# Reshaping an antibody against a sulfur carrier protein

The target was the molybdopterin synthase sulfur carrier subunit from Carboxydothermus, a small protein involved in making the molybdenum cofactor. The binding site combined its N-terminus, exposed strands, nearby loops and a helical patch.

Target sequence: MSNISVQVKVDNFLLKNSLRLKACHEIVEVPELSSISTLLEIIGLNKDLISFVTVNGERKDLAYKLQENDVVAFYPYISGG

Starting antibody Fv: VH: QVQLVQSGAEVKKPGSSVKVSCKASGGTFRNHLTSWVRQAPGQGLEWMGWIVPIFGLINYAQKFQGRVIITADESSNTAYMELNSLKSEDTAVYYCAKSPRFYITSSPSSPSPYSEIWGQGTMVTVSS VL: DIVLTQTPLSLPVSLGDQASISCRSSQSLLNKFGINRLHWYLQKPGQSPKLLIYKASNRASGVPDRFSGSGSGTDFTLKISRVEAEDLGVYFCSQSFSKSGRTFGAGTKLELK

Predicted complex (target, then binder):
């Protein structure tokens, strides 16, 4: 068993556009060494909808390698702005 | 029913290399984590590394870093483990094991079902 | 490195007995989300290992309900409510918490008296 657990946070717009997420805050298992880009593939969320991402409150690029217990928040482009 | 069939037993000389194959029947390796574990005679289990082919992810145990190469061939549905610079201490049964798909959301109160499929093992004997 | 200590190393039983096997970890295996990264395997004589319990207490697919896992953090227990002949073999605990790799306990041999 070589998975890690991360918490994924999205708003309702991103939740609606995810193939596998069931809630705006959800614990997801991914393989060790997975990037944020890999996480997006796993949850079925198109990276083109993402304005930026934070891990434990700090902005990270999509190549960031996830760690056990990470809290990953995805933010869409701001509507109207 | 998925089965993992490994290549046959091998006798090797010190300093040589061995490449063990692990073929999946009725399933695939692409979307799965595949691990390699060995067991020396009368000893416990020792993890060697794993691969997740779809993402190109590979991890090796520190003890084997630089000597082990783990690969997968999607067209033949076969995983491989190659161990180089063999020593007598490398005499062991080598196992492949396939985890379920990793696209599983989990929670502490409602864990996803899980099973693991192991190959039959490949005896590698290193002697002069 | 995370060390797993199993006790006992040998457990003689009669068929129908209850059996209990302990695994103690040198570090907590519990993550922030309440998941214990501790697993149990059975290796029958002449066979490859088989996963029994994952994440401390969850039975793997096809595992009979006479097998149960419990514990959290550093102390874990595998119980067999009524030992059957097909349950004989060596039981290993395993951890998947450490970034430096997985480890296995030394094993507990369940054998007839």
């Amino acid at each position: 068993m070589s998975n890690i657990s991360v918490q994924v946070k999205v708003d309702n717009f991103l939740l609606k556009n995810s193939l596998r997420l069931k809630a705006c805050h959800e614990i997801v298992e991914v393989p060790e060494l997975s990037s944020i880009s890999t996480l997006l593939e796993i949850i079925g969320l198109n990276k083109d909808l993402i304005s930026f991402v934070t891990v434990n409150g700090e902005r990270k690029d999509l190549a960031y390698k996830l760690q056990e217990n990470d809290v990953v928040a995805f933010y869409p482009y701001i509507s109207g702005g | 029913q998925v089965q993992l069939v490994q290549s046959g037993a091998e006798v090797k000389k010190p300093g040589s290399s061995v490449k063990v194959s692990c073929k999946a029947s009725g399933g695939t390796f692409r979307n799965h984590l595949t691990s390699w574990v060995r067991q020396a005679p009368g000893q416990g289990l020792e993890w060697m590394g794993w691969i997740v082919p779809i993402f190109g992810l590979i991890n090796y145990a520190q003890k084997f870093q630089g000597r082990v190469i783990i690969t997968a061939d999607e067209s033949s549905n076969t995983a491989y483990m190659e161990l180089n610079s063999l020593k007598s201490e490398d005499t062991a049964v080598y196992y492949c094991a396939k985890s379920p798909r990793f696209y599983i959301t989990s929670s502490p109160s409602s864990p996803s079902p899980y099973s693991e499929i192991w190959g039959q093992g490949t005896m590698v004997t290193v002697s002069s | 490195d995370i060390v797993l200590t199993q006790t006992p190393l040998s457990l003689p039983v009669s068929l129908g007995d209850q059996a209990s096997i302990s695994c103690r970890s040198s570090q907590s295996l519990l993550n922030k989300f309440g998941i214990n990264r501790l697993h149990w395997y059975l290796q029958k004589p002449g066979q490859s290992p088989k996963l029994l319990i994952y994440k401390a207490s969850n039975r793997a697919s096809g595992v009979p309900d006479r097998f149960s896992g419990s514990g959290s953090g550093t102390d874990f227990t595998l119980k067999i409510s009524r030992v059957e002949a097909e349950d004989l073999g060596v039981y290993f605990c395993s951890q998947s918490f450490s970034k430096s790799g997985r480890t296995f306990g030394a094993g507990t041999k369940l054998e007839l008296k």

Numbering runs sequentially along each chain, without an antibody scheme. Antibody residues are marked heavy or light, and unmarked residues belong to the target. All structures and binding changes were predicted, not measured in the laboratory. Each step was compared with the incumbent, the best design up to that point.

## Step 1: light N31L and F33S

Light N31L with light F33S was predicted to be strongly deleterious. In CDR-L1, light Asn31 had hydrogen-bonded to Glu68, while light Phe33 lay across Ser5, Val6, Gln7, Ile27 and Asn69. The variant had no reliable pose, plausibly because it gave up both a polar side chain and a broad ring.

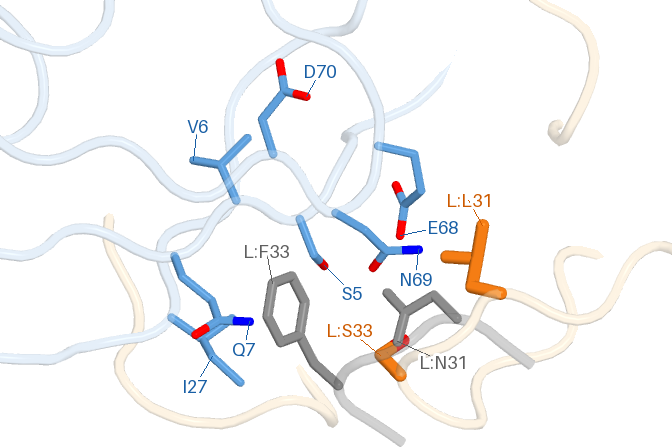
Light N31L and F33S near Ser5, Gln7 and Glu68, with old side chains gray, new ones orange and target residues blue. Here and below, any dashes link polar atoms that lie close in one sampled model; a bond that most other predictions lack is treated as absent in the text.

## Step 2: heavy I54R and light R37Y

Heavy I54R with light R37Y raised computed binding, and the variant became the incumbent. In CDR-H2, heavy Arg54 formed a salt bridge with Glu41, where isoleucine had made no steady contact. Light Tyr37 gave up arginine's salt bridges to Glu29 and Glu68, but hydrogen-bonded to Glu68 and to both the side chain and backbone of Ser5. Either replacement could have supplied the gain.

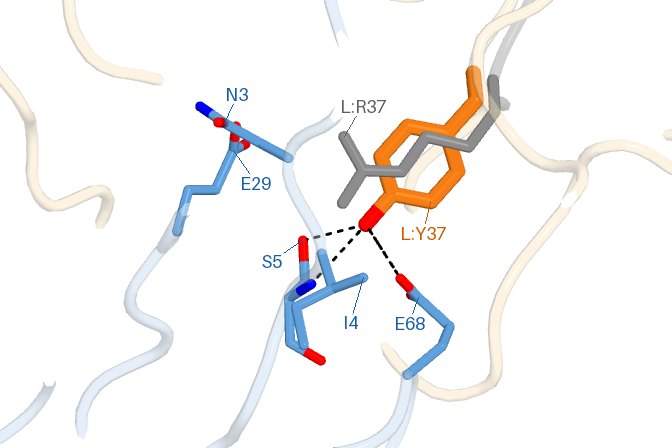
Light R37Y beside Ser5, Glu29 and Glu68.

## Step 3: heavy L57P and light F33L

The pairing of heavy L57P and light F33L scored far below the incumbent. Heavy Leu57 had rested against the target's Leu33, and light Phe33 had covered the strand around Val6. No dependable pose emerged. Proline may have distorted CDR-H2, or leucine may have been a poor substitute for the flat ring.

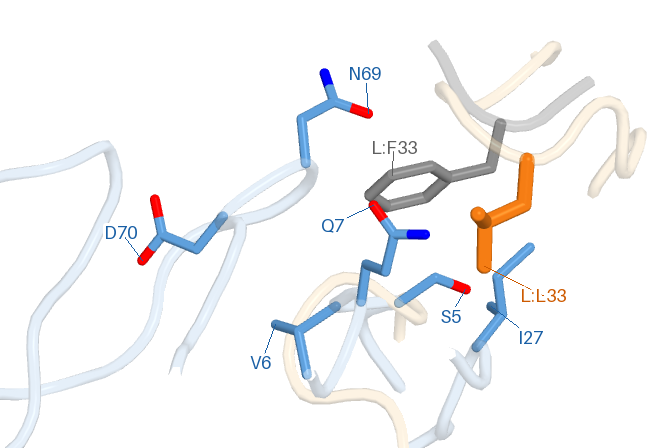
Light F33L, overlaid on the earlier pose, near Ser5, Val6, Gln7 and Ile27.

## Step 4: heavy S35W and light N31F

Heavy S35W plus light N31F was predicted to destabilize the complex severely, and the pose became uncertain. Heavy Ser35 had made no steady target contact, so tryptophan may have crowded the antibody itself. Light Phe31 could not reproduce asparagine's hydrogen bond to Glu68.

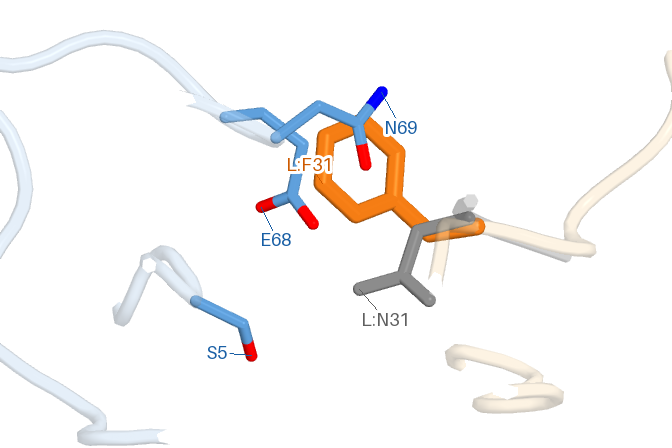
Light N31F, overlaid on the earlier pose, near Ser5, Glu68 and Asn69.

## Step 5: heavy F55M and light N31Y

With heavy F55M and light N31Y, computed binding fell sharply. Heavy Phe55 had leaned on the helical patch at Thr38, Glu41 and Ile42. The variant could not be placed reliably, but the repeated losses when light Asn31 was enlarged or made nonpolar cast suspicion on that position.

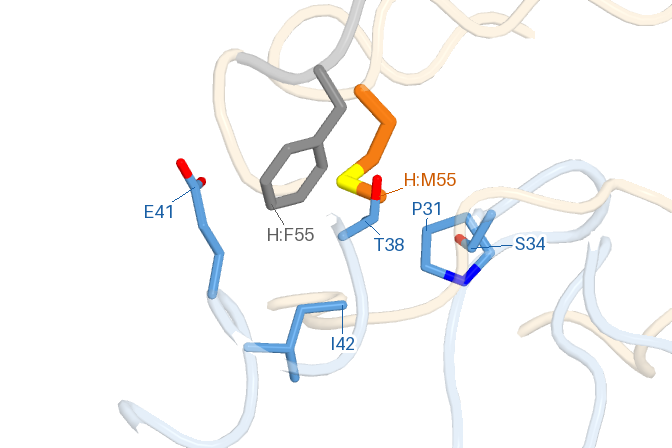
Heavy F55M, overlaid on the earlier pose, near Thr38, Glu41 and Ile42.

## Step 6: heavy R101F and Y103S

Heavy R101F and Y103S, both in CDR-H3, gave a better predicted binder, which became the incumbent. Heavy Arg101 had sat near the similarly charged Arg20. Phenylalanine removed that likely repulsion, settled against Pro31 and Ile42, and made a backbone hydrogen bond to Asn3. Heavy Ser103 exchanged tyrosine's contact with Glu29 for a hydrogen bond between backbones. Together these apparently outweighed the loss of heavy Arg54's salt bridge.

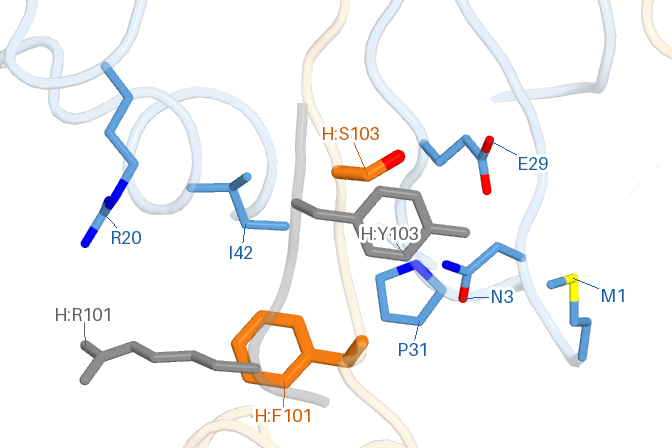
Heavy R101F and Y103S among Asn3, Arg20, Glu29, Pro31 and Ile42.

## Step 7: heavy V52F and light F33Y

Heavy V52F with light F33Y was a much poorer predicted binder. Light Tyr33 kept the ring's contacts and added hydrogen bonds to the backbones of Gln7, Asn69 and Asp70. Heavy Phe52 still touched Pro31, but heavy Leu57 lost that residue and heavy Phe101 lost its bond to Asn3. The added bulk may have displaced these neighbors, or the new hydroxyl may have been costly to bury.

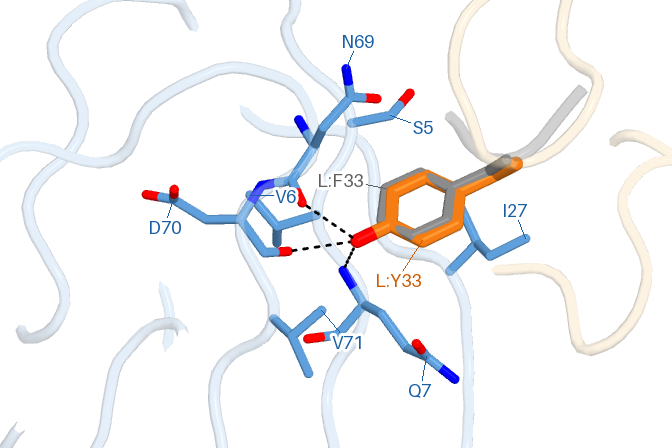
Light F33Y beside Gln7, Asn69 and Asp70.

## Step 8: heavy I104M and light R102H

Heavy I104M and light R102H together were predicted to be neutral, and the incumbent stayed. Heavy Met104 kept isoleucine's contacts with Arg20, Glu26 and Val28, trading Ile43 for Leu21. In CDR-L3, light His102 touched Ser2 where arginine had touched Met1. Both looked like even exchanges.

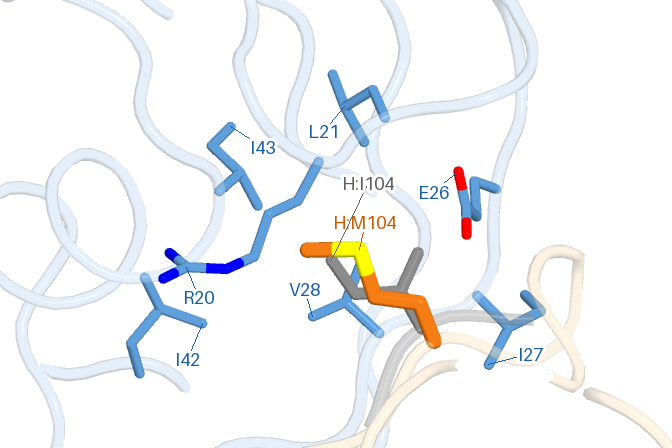
Heavy I104M among Arg20, Leu21, Glu26, Val28 and Ile43.

## Step 9: heavy L57P and S103Q

Computed binding dropped steeply with heavy L57P and S103Q. Heavy Gln103 preserved the backbone bond to Glu29. Heavy Pro57, however, only grazed Glu32, whereas leucine had covered Pro31 and Leu33. Heavy Phe55 also left Ile42, and light Tyr37 lost bonds to Glu68 and the Ser5 backbone. Proline's second appearance in a large loss suggested that it suited this loop badly.

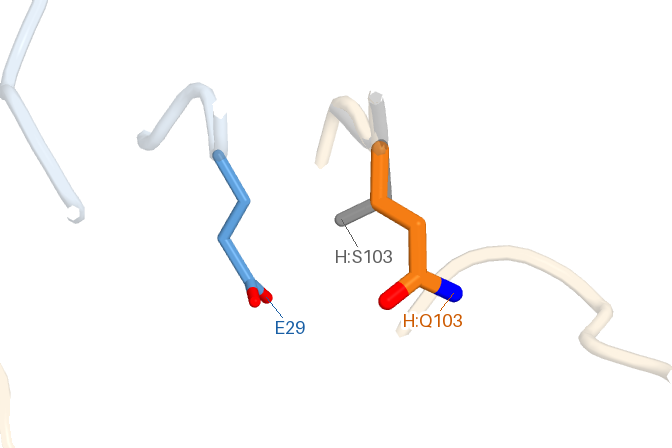
Heavy S103Q beside Glu29.

## Step 10: heavy F101I and S106T

Heavy F101I with S106T scored level with the incumbent, which was retained. Heavy Thr106 kept serine's hydrogen bond to Glu26. Heavy Ile101 lost the bond to Asn3 and the contact with Ile42, and only brushed Pro31. The ring therefore seemed dispensable, and removing the positive charge may have mattered more in step 6.

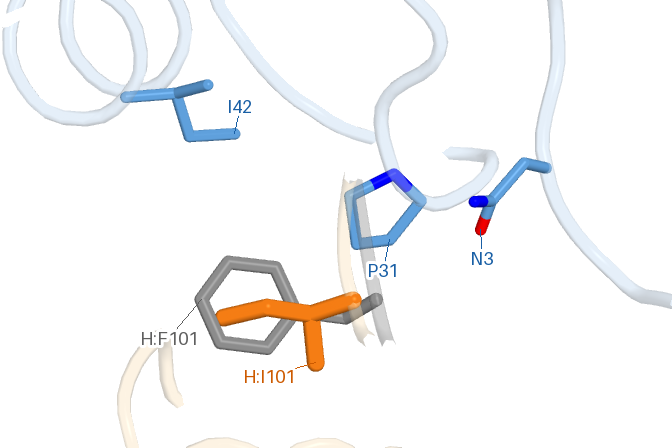
Heavy F101I near Asn3, Pro31 and Ile42.

## Step 11: light Y37F and S96K

Light Y37F and S96K left computed binding essentially unchanged and were not kept. Without its hydroxyl, light Phe37 still touched Glu68 but made no hydrogen bonds. Light Lys96 stayed against Met1 and added a salt bridge to Glu32. Either the changes offset each other or neither mattered much.

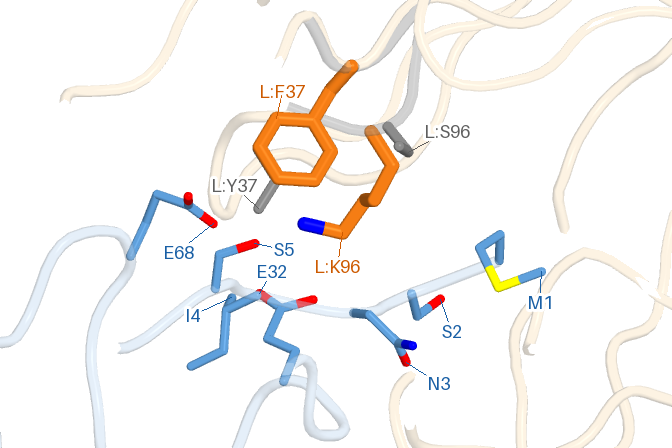
Light Y37F and S96K near Met1, Ser5, Glu32 and Glu68.

## Step 12: heavy L57T and light N31Q

Heavy L57T with light N31Q was predicted to be highly deleterious. Heavy Thr57 retained Leu33 but lost Pro31, and light His39 and light Ser96 both came away from Met1. Light Gln31 still hydrogen-bonded to Glu68, so if this replacement was responsible, its extra length was a likely cause. The contacts did not fully explain so large a loss.

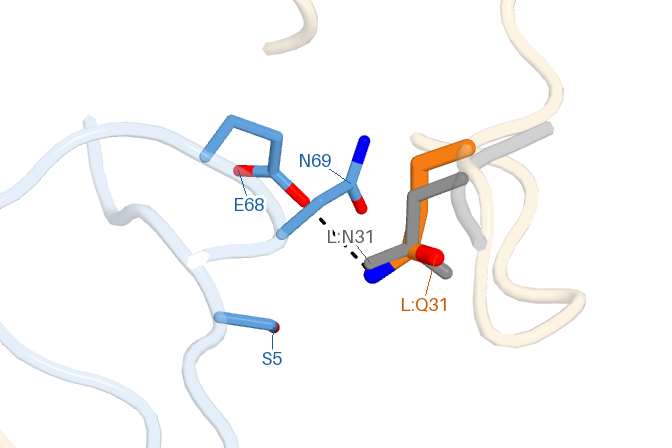
Light N31Q near Ser5, Glu68 and Asn69.

## Step 13: heavy I104Y and light K32V

The variant carrying heavy I104Y and light K32V scored far below the incumbent. It also adopted a different pose. Heavy Tyr104 left the patch around Val28, hydrogen-bonded to Asp11 and lay against the target's Phe52, Tyr75, Pro76 and Ser79. The backbone bond from light position 32 moved from Asn69 to Lys9. Tyrosine may have been too large for the original patch, though valine could also have contributed.

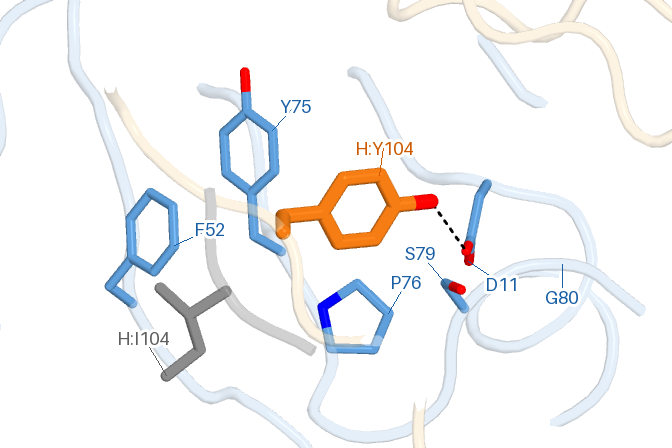
Heavy I104Y near the target's Asp11, Phe52 and Tyr75, with the old binder overlaid on the new pose.

## Step 14: heavy F55L and I58K

Heavy F55L with I58K was predicted to be beneficial, and this design became the incumbent. Heavy Leu55 kept Thr38, left Glu41 and Ile42, and reached Pro31, from which heavy Leu57 drew back. Heavy Lys58, like isoleucine, only skimmed Leu33. Leucine may have fitted better, or lysine may have suited an exposed position near an acidic surface, but the contacts gave no clear answer.

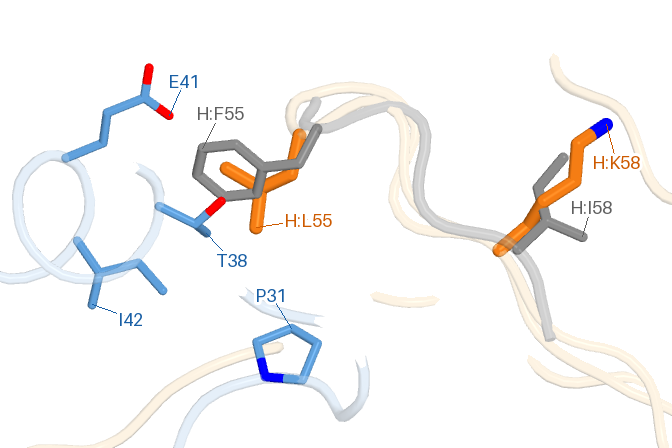
Heavy F55L among Pro31, Thr38, Glu41 and Ile42.

## Step 15: heavy L57I and light R102Y

Computed binding went down with heavy L57I and light R102Y. Heavy Ile57 rested on Pro31, firming up one of leucine's glancing contacts. Light Tyr102 touched Ser2 and hydrogen-bonded to Glu32, but abandoned Met1, as did light Tyr54. Looser enclosure of Met1 might have contributed, although light His102 had left it in step 8 without a net penalty.

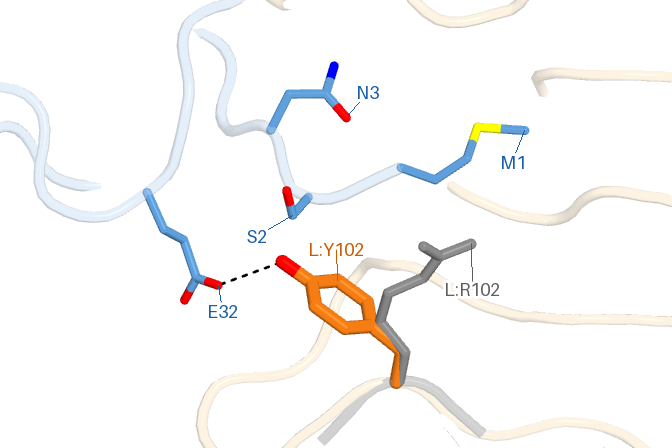
Light R102Y near Met1, Ser2 and Glu32.

## Step 16: heavy L33M and light K32Q

Heavy L33M and light K32Q made no appreciable predicted difference, so the incumbent stood. Heavy Met33 reached Pro31, where leucine had only grazed Ser2 and Asn3, but heavy Val52 lost Pro31 and two light-chain contacts with Met1 disappeared. Light Gln32 kept the bond to Asn69, probably because that bond used its backbone.

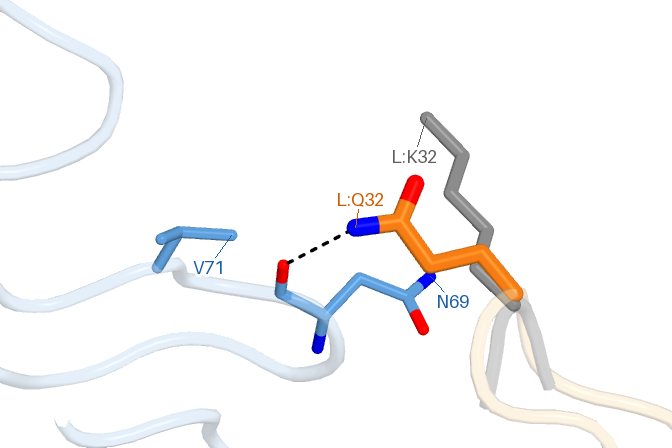
Light K32Q near Asn69 and Val71.

## Step 17: heavy S103G and light N31K

Heavy S103G with light N31K was predicted to destabilize the complex greatly. Heavy Gly103 retained the backbone bond to Glu29, and light Lys31 replaced the hydrogen bond to Glu68 with a salt bridge. Yet heavy Val52 lost Pro31, heavy Phe101 lost its bond to Asn3, and heavy Pro108 lost Ile27. Glycine may have loosened CDR-H3, or lysine may have been too long despite its complementary charge.

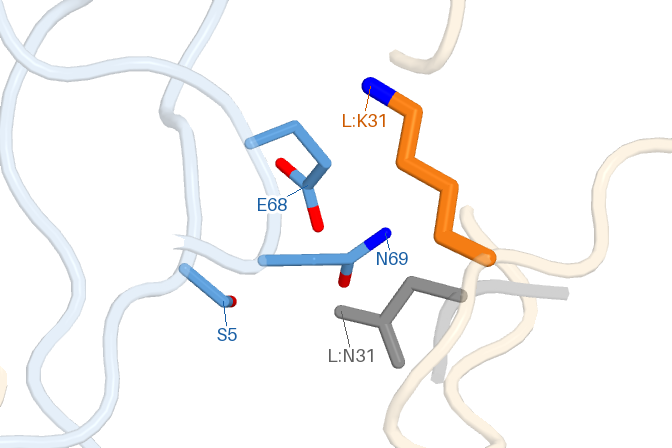
Light N31K near Ser5, Glu68 and Asn69.

## What the predictions favored

The best design came from step 14 and was a far better predicted binder than the start, with a confidently modelled interface. It carried heavy I54R, F55L, I58K, R101F and Y103S, together with light R37Y.

Final sequence: VH: QVQLVQSGAEVKKPGSSVKVSCKASGGTFRNHLTSWVRQAPGQGLEWMGWIVPRLGLKNYAQKFQGRVIITADESSNTAYMELNSLKSEDTAVYYCAKSPFFSITSSPSSPSPYSEIWGQGTMVTVSS VL: DIVLTQTPLSLPVSLGDQASISCRSSQSLLNKFGINYLHWYLQKPGQSPKLLIYKASNRASGVPDRFSGSGSGTDFTLKISRVEAEDLGVYFCSQSFSKSGRTFGAGTKLELK

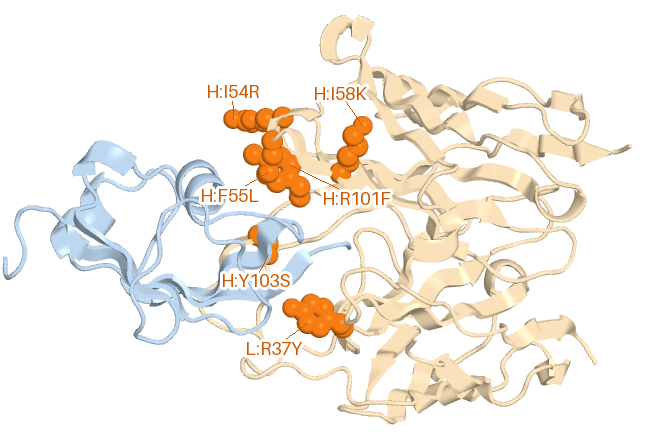
The final complex, with the target pale blue, the antibody pale orange and side chains that differ from the start as orange spheres.

Because replacements came in pairs, preferences at single positions remained inferences. On the light chain, the predictions favored the short, polar light Asn31 at Glu68 and the flat light Phe33 across Ser5 to Gln7. Every variant altering either scored far lower. An aromatic residue at light 37 suited the Ser5 and Glu68 surface, while light His39, Tyr54, Ser96 and Arg102 enclosed Met1.

On the heavy chain, the predictions favored backbone pairing of heavy Ser103 and heavy Thr105 with Glu29 and Ile27. They also favored an uncharged, hydrophobic residue at heavy 101 and a medium-sized nonpolar one at heavy 104. Heavy Trp50, Val52, Leu55 and Phe101 supplied a nonpolar cover for Pro31. Heavy Arg54 was less clearly useful, since it ended up near Arg20 without its salt bridge.

The changes to avoid were bulky rings at heavy 35, 52 or 104, departures from heavy Leu57, especially to proline, and glycine or glutamine at heavy 103. Extra hydrogen bonds and salt bridges did not reliably raise computed binding, and side-chain size and shape appeared to matter at least as much.